# Substitutions in a minibinder against a bacterial transglycosylase-like protein

The target was a bacterial transglycosylase-like protein with an SLT domain.

Target sequence: MVDVPPSIPLPTCMIEAANLYHIPLRGFLALWLTEGGKPGMKNKNKNGTYDYGAFQVNTIWADKLLADFGVKAEQLQNDFCASAYASAYILKYNIILERGDFWQGVGRYHSNTPARKAWYIGQVYQNSLRF

Starting minibinder: MSLEDLYTPEEKEIFKKIEALDEEYFKLGKLTPEMKELEEKYSKIIEKYGKERLRNGSKSSSKEVTVKKRK

Predicted complex (target, then binder):
């Protein structure tokens, strides 16, 4: 008996975003699962900022994307593909700040505080094992 | 509209090379010399397509495609 590996349906724009920004797809999927967001979601943080949409893009990044590219927070909140491209851009930005280190960039996506960074890296890695 | 419809043959070849290296990058976390060489070409591709995709992500395809799990 020959087993066929299981497969996952993925939105094309998510794959395109990962490829465009040179992000390992497995890692990007794991980040998405770790964030746990979905279109329409708007979650308030303790500091008064919000996390928007499928990839839970924070107000600080949403403000930067608006200023630099005209991306509206409503798009990040409500459109899966807009959120995916924004998240891929942000992750790549953080990877570049970490001089190309993928896992350090993943950690920085969440926080630059060492303990929070390490925790997030662990969460994303654990979710990556599901693929 | 899909970026696949817009990429040149040369750009598609770059993406094929990178796709073949993605598991190594995921496992190592760091760029190899081969990956660093490709990063220069990526910066040009990001500049060419990135702003449009950020501005117009809602117009990109949400059609699903099937991807094999890695095991």
């Amino acid at each position: 008996m020959v087993d066929v590996p299981p497969s996952i349906p993925l939105p094309t724009c998510m794959i395109e975003a990962a490829n465009l920004y040179h992000i390992p797809l497995r890692g990007f999927l794991a980040l998405w699962l770790t964030e746990g967001g979905k279109p329409g979601m708007k979650n308030k943080n303790k500091n008064g900022t919000y996390d928007y949409g499928a990839f839970q893009v924070n107000t600080i990044w949403a403000d930067k994307l608006l200023a630099d590219f005209g991306v509206k927070a409503e798009q990040l909140q409500n459109d899966f593909c807009a959120s995916a491209y924004a998240s891929a851009y942000i992750l790549k930005y953080n990877i570049i700040l970490e001089r190309g280190d993928f896992w350090q960039g993943v950690g920085r996506y969440h926080s630059n505080t060492p303990a929070r960074k390490a925790w997030y890296i662990g969460q994303v890695y654990q979710n990556s094992l599901r693929f | 509209m899909s970026l696949e419809d817009l990429y040149t043959p040369e750009e598609k070849e770059i993406f094929k090379k990178i796709e073949a290296l993605d598991e190594e990058y995921f496992k190592l976390g760091k760029l190899t010399p081969e990956m660093k060489e490709l990063e220069e070409k990526y910066s040009k591709i990001i500049e060419k397509y990135g702003k449009e995709r950020l501005r117009n992500g809602s117009k990109s395809s949400s059609k699903e495609v099937t991807v094999k799990k890695r095991k």

All structures were predicted, and each outcome came from comparing computed interfaces, not from measurement.

## Trial 1

Changing binder Tyr25 to Ala and Leu31 to Lys gave a far poorer predicted binder, with no reliable placement on the target. Tyr25 had rested against target His22, Pro24 and Phe102 and hydrogen-bonded to the backbone of Gly100, which binder Leu31 also touched. Losing the ring was a plausible cause, though the two substitutions were not separated.

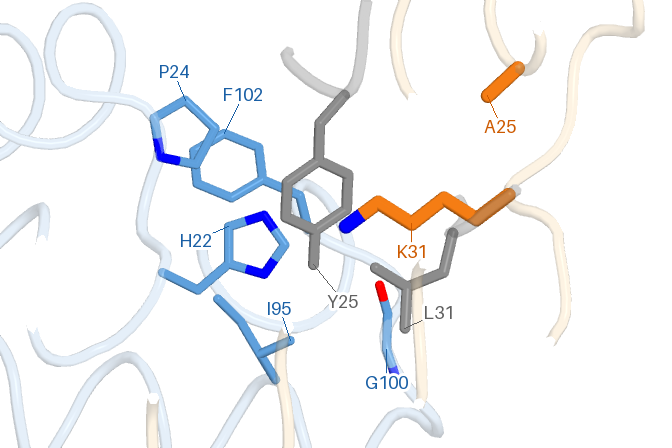
Tyr25 to Ala and Leu31 to Lys overlaid on the earlier pose, with old side chains gray, new ones orange, and target residues, including His22 and Gly100, blue. Throughout, dashed lines are the polar contacts of just the one model drawn; the text goes by what most predictions agree on, which may be fewer bonds.

## Trial 2

With Leu54 to Tyr and Ser58 to Tyr, the binder greatly underperformed the starting design in silico. In its second helix, Leu54 had nestled among target Phe69, Tyr85 and Tyr89, while Ser58 grazed target Asp79. Two added rings may have crowded this surface, but the modelled complex was too uncertain to tell.

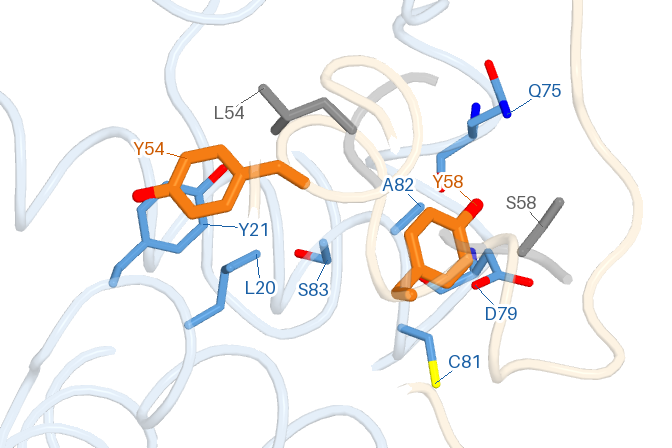
Leu54 to Tyr and Ser58 to Tyr overlaid on the earlier pose, near target Tyr21, Asp79 and Cys81.

## Trial 3

Binder Leu31 to Ala and Val67 to Ile left predicted binding about the same and were not kept. Ala31 only brushed target Gly100. Ile67 retained the backbone hydrogen bond to target Ile8 and the contact with Leu10, and added packing against Ile8 and Leu25. A small loss and a small gain may have cancelled.

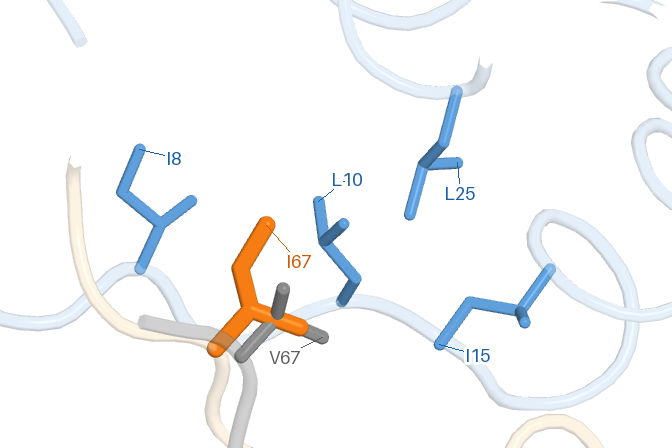
Val67 to Ile beside target Ile8, Leu10, Ile15 and Leu25.

## Trial 4

Glu39 to Tyr and Lys68 to Tyr produced a much poorer predicted binder that could not be positioned with confidence. Binder Glu39 had made a hydrogen bond to target His22 and a salt bridge to Lys92, whereas binder Lys68 scarcely reached the target. Loss of the carboxylate therefore seemed the likelier cause.

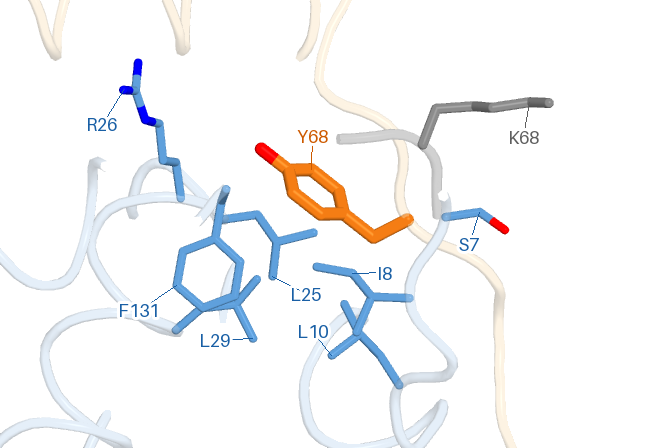
Lys68 to Tyr overlaid on the earlier pose, near target Ser7, Ile8 and Phe131.

## Trial 5

The binder carrying Tyr25 to Phe and Ile46 to Val underperformed in silico. Phe25 preserved the ring contacts but lacked the hydroxyl that had bonded to the target's Gly100 backbone. Val46 still met target Tyr21 and also reached Leu20. This pointed to the missing hydrogen bond, without excluding an effect of the valine.

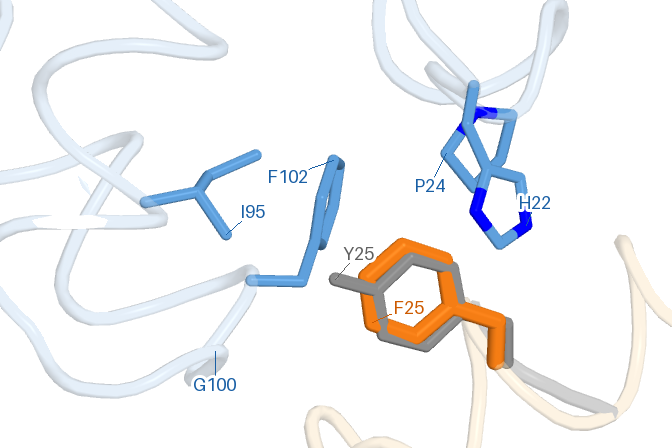
Tyr25 to Phe among target His22, Pro24, Gly100 and Phe102.

## Trial 6

Binder Arg70 to Met made no appreciable difference in silico, so the starting sequence remained the working design. Arginine had lain at the fringe of target Arg26 and Phe131. Uncharged methionine settled against Arg26, but binder Lys69 lost contact with target Ile8, possibly offsetting any benefit.

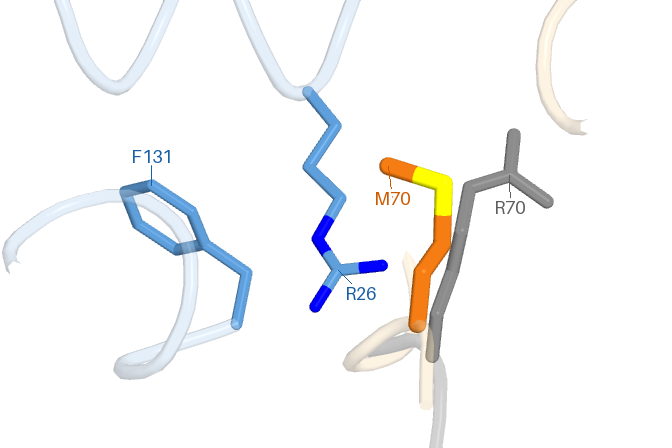
Arg70 to Met beside target Arg26 and Phe131.

## Trial 7

Leu3 to Ile together with Tyr25 to Gly made a far poorer predicted binder. No dependable complex emerged. Binder Leu3 had touched target Glu16 and Leu20, and isoleucine might have fitted differently there. The stronger suspect was glycine, which removed the ring and hydroxyl of Tyr25 and tends to destabilize helices.

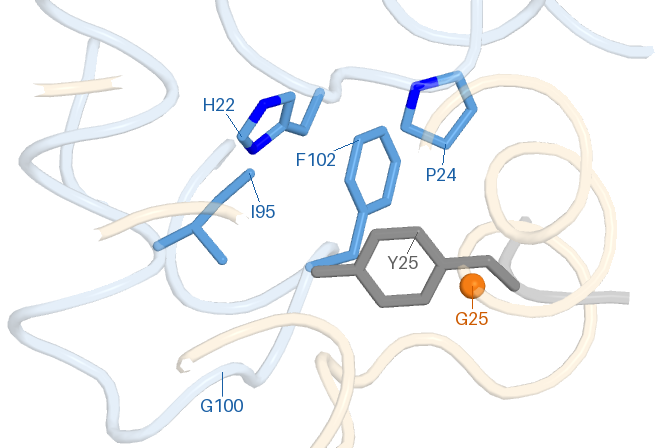
Tyr25 to Gly with target His22, Pro24, Gly100 and Phe102.

## Trial 8

Phe15 to Gln yielded a better predicted binder, which became the working design. The phenylalanine, in the binder's first helix, had leaned on target Asn19 and Leu20; glutamine only skimmed Asn19. Far away, binder Lys69 gained contact with target Arg130. The reduced local packing did not explain the improvement.

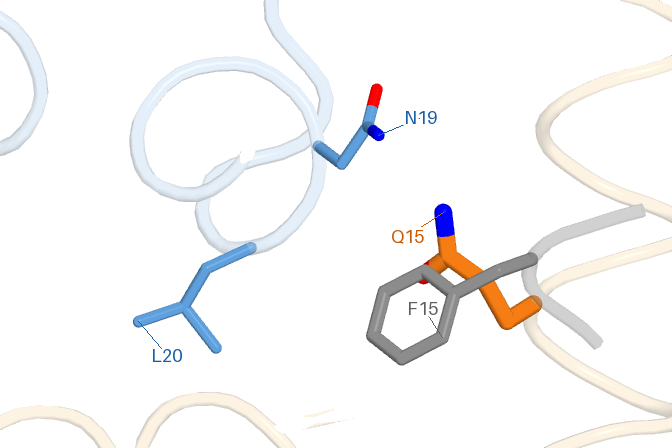
Phe15 to Gln beside target Asn19 and Leu20.

## Trial 9

After Leu31 to Tyr, the binder underperformed the working design by a wide margin in silico. The leucine, in the loop between the binder's helices, had lain against target Gly100. A bulky, polar-tipped ring may have fitted badly so near the target backbone, although the variant's position was unresolved.

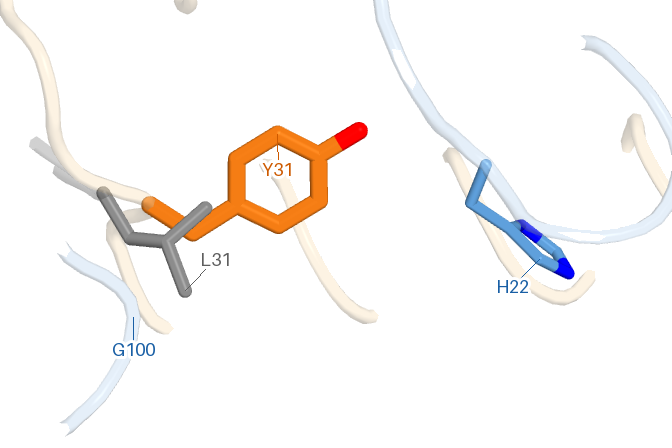
Leu31 to Tyr near target His22 and Gly100.

## Trial 10

Binder Ser61 to Gly performed on a par with the working design in silico and was not adopted. Serine had touched target Thr12 and shared a backbone hydrogen bond with Cys13. Glycine bonded through its backbone to Thr12 instead, suggesting that this loop position needed little from a side chain.

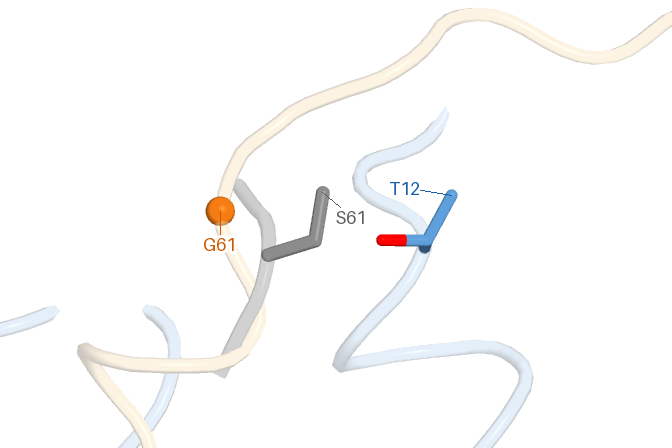
Ser61 to Gly beside target Thr12.

## Trial 11

The binder with Thr66 to Asn and Lys69 to Leu outperformed the working design in silico, and both substitutions were kept. Asn66 held target Ser7 more loosely than threonine had. Leu69 lost target Arg130 but retained Pro6, Ile8 and Phe131, a nonpolar patch that plausibly suited leucine better. Binder Val65 and Val67 also gained hydrophobic contacts, though neither substitution could be credited alone.

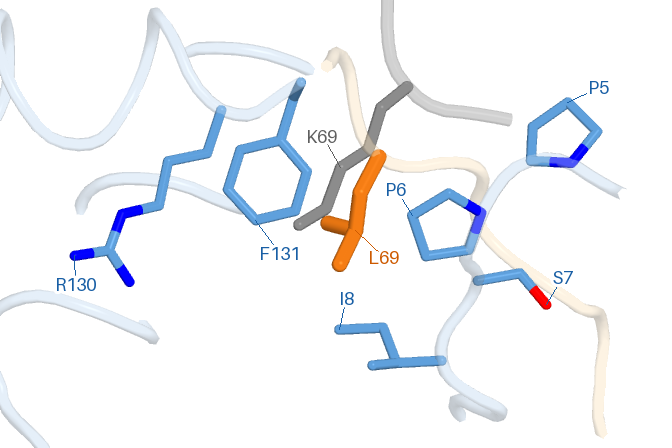
Lys69 to Leu among target Pro6, Ile8, Arg130 and Phe131.

## Trial 12

Asn66 to Leu resulted in a much poorer predicted binder, with no trustworthy bound arrangement. Asn66, in the binder's strand, had made only glancing contact with target Ser7, Ile8 and Pro9, too little to explain the drop. Since threonine and asparagine were both accommodated, the position may have preferred a small polar residue.

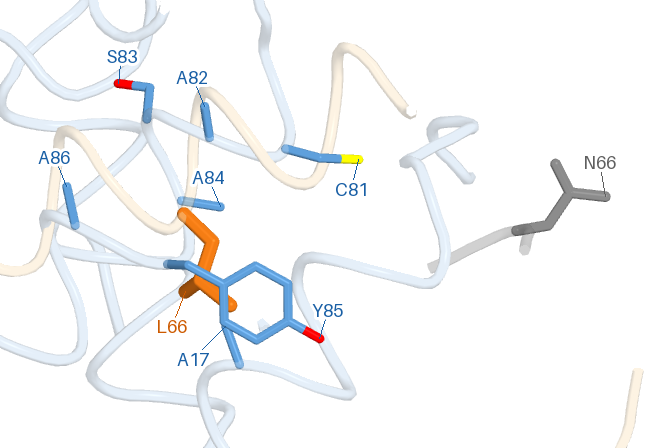
Asn66 to Leu overlaid on the earlier pose, with target Cys81, Ala82 and Tyr85.

## Trial 13

Glu19 to Leu made a better predicted binder and was carried forward. Glutamate had hardly reached target Asn19, whereas leucine sat against it, and binder Asp22 gained a hydrogen bond to target His22. Closer packing along the first helix may have outweighed the contacts lost by binder Gln15 and Val67.

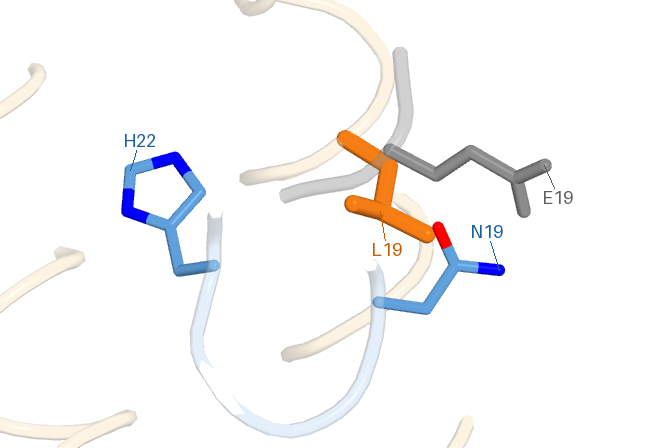
Binder Glu19 to Leu beside target Asn19 and His22.

## Trial 14

With Ile18 to Asn and Tyr25 to Gln, the binder underperformed severely in silico. Asn18 still touched target His22, but Gln25 held no consistent contact. Binder Asp22 also lost its hydrogen bond to His22, and binder Lys30 its salt bridge to target Asp101. The pattern again suggested that Tyr25 anchored this region.

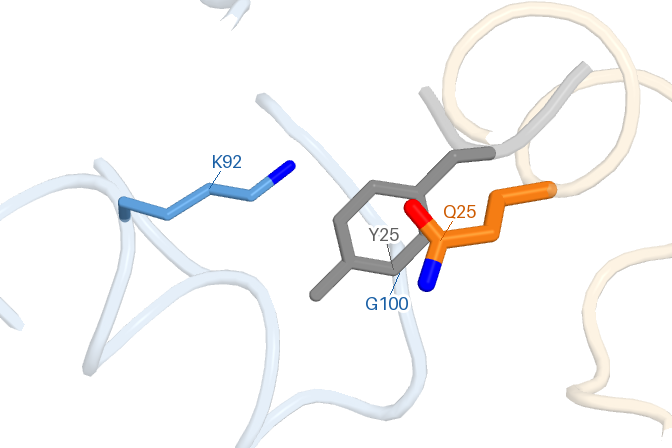
Tyr25 to Gln near target Lys92 and Gly100, with the old binder overlaid on the new pose.

## Trial 15

Val67 to Ile and Arg70 to Ile gave a comparable predicted binder and were set aside. Binder Ile67 added contact with target Phe131. Ile70 removed a positive charge close to target Arg26, but gave up packing against Arg130 and a hydrogen bond to the Phe131 backbone, perhaps an even trade.

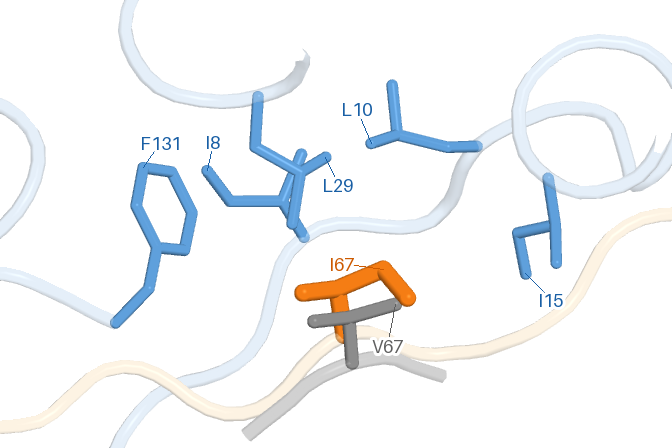
Val67 to Ile among target Ile8, Leu10 and Phe131.

## Trial 16

The binder with Arg55 to Ile outperformed the working design in silico and replaced it. Both side chains met target Phe69, but compact, nonpolar isoleucine may have suited that ring better. The binder's tail also shifted, which may have contributed: Val67 reached target Ile15, and Leu69 left target Pro6 for Leu25 and Arg26.

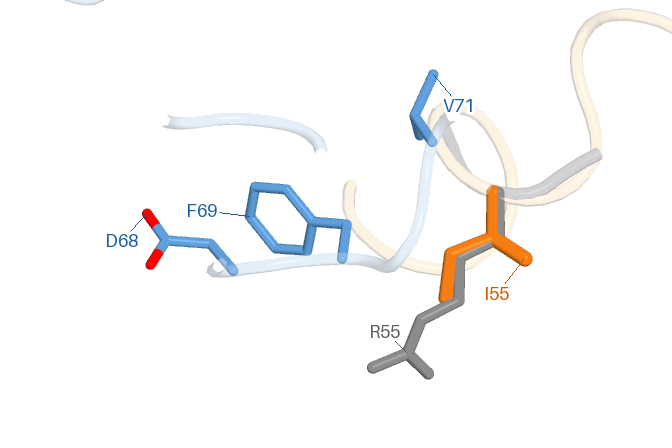
Arg55 to Ile beside target Asp68, Phe69 and Val71.

## Trial 17

Phe26 to Ser left a far poorer predicted binder whose placement was uncertain. Binder Phe26 had filled a site lined by target Pro24, Arg26, Gly27, Phe102, Trp103 and Ser128. Small, polar serine presumably could not replace that broad aromatic contact.

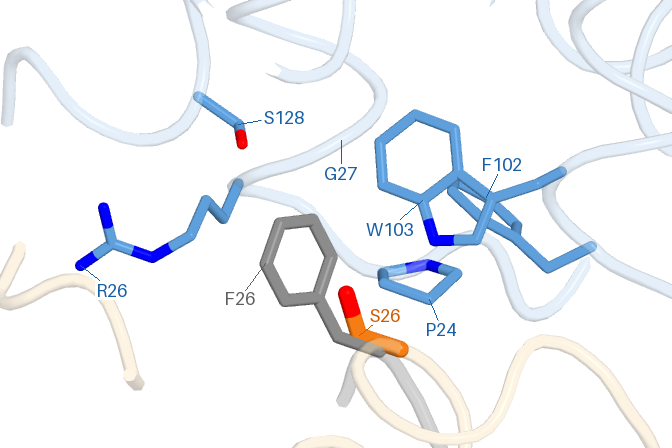
Binder Phe26 to Ser among target Pro24, Arg26, Phe102 and Trp103.

## Trial 18

Leu31 to Asn caused the binder to underperform heavily in silico. No credible complex showed what became of leucine's contact with target Gly100. Asparagine is close to leucine in size, so polarity seemed a likelier problem than bulk, consistent with alanine being tolerated in trial 3.

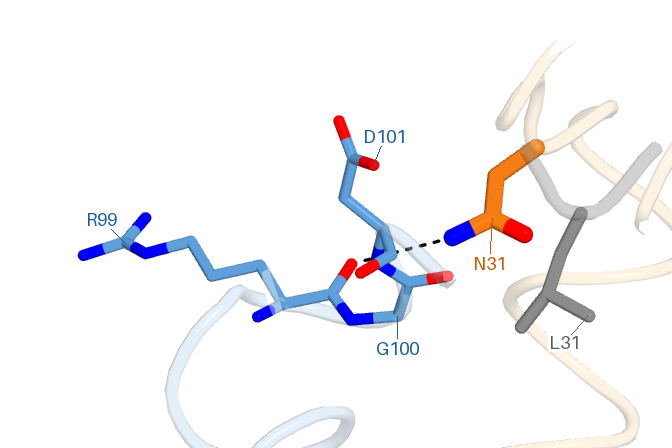
Leu31 to Asn near target Arg99, Gly100 and Asp101.

## Trial 19

Asp22 to Ser gave a poorer predicted binder and was dropped. Aspartate had hydrogen-bonded to target His22 and rested against Pro24, while serine only grazed them. Binder Phe26 and Gly50 also lost backbone hydrogen bonds to target Trp103 and Tyr21, respectively. New contacts elsewhere, including a salt bridge from binder Arg53 to target Glu16, apparently did not compensate.

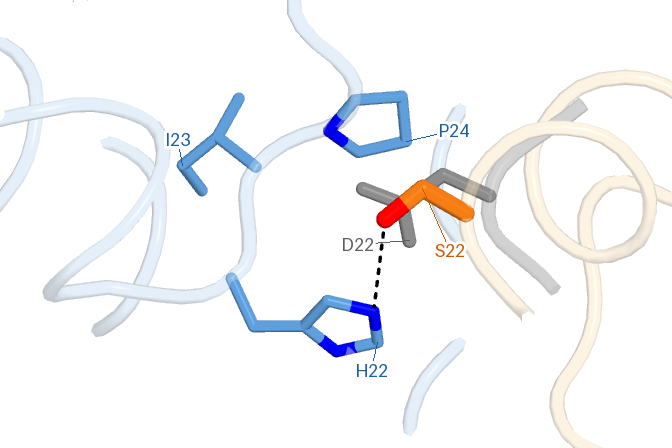
Binder Asp22 to Ser beside target His22, Ile23 and Pro24.

## The final design and what the predictions favored

The best design came from trial 16 and was a far better predicted binder than the start. It carried Phe15 to Gln, Glu19 to Leu, Arg55 to Ile, Thr66 to Asn and Lys69 to Leu.

Final sequence: MSLEDLYTPEEKEIQKKILALDEEYFKLGKLTPEMKELEEKYSKIIEKYGKERLINGSKSSSKEVNVKLRK

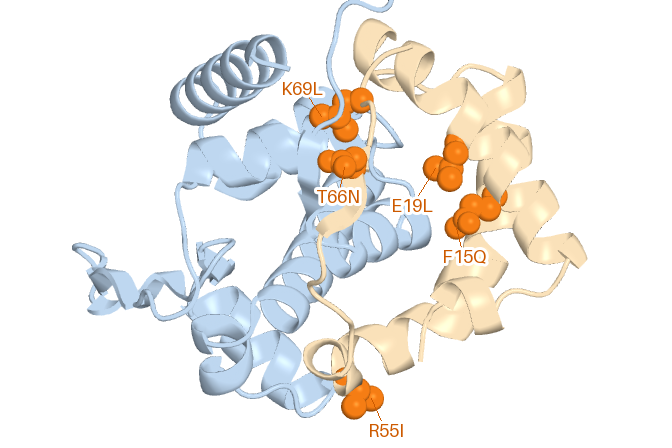
The final complex, with the target pale blue, the binder pale orange and the substituted side chains as orange spheres.

The predictions favored an aromatic pair on the binder's first helix: Phe26 against target Pro24, Phe102 and Trp103, and Tyr25 bonded to the target's Gly100 backbone, although Tyr25 was never changed alone. Around them, they favored Asp22 and probably Glu39 as hydrogen-bond partners for target His22, and an aliphatic residue at binder position 31.

The modelled gains came outside that core, with glutamine at binder position 15, leucine at 19 against target Asn19, and isoleucine at 55 joining Leu54 on target Phe69. In the binder's tail, the favored arrangement paired the backbones of Val65 and Val67 with target Leu10 and Ile8, with polar Asn66 between them and nonpolar Leu69 near target Phe131.

The predictions argued against serine at binder positions 22 or 26, tyrosine or asparagine at 31, and leucine at 66. Paired substitutions also cautioned against replacing Tyr25 or Glu39, or placing tyrosines at both 54 and 58.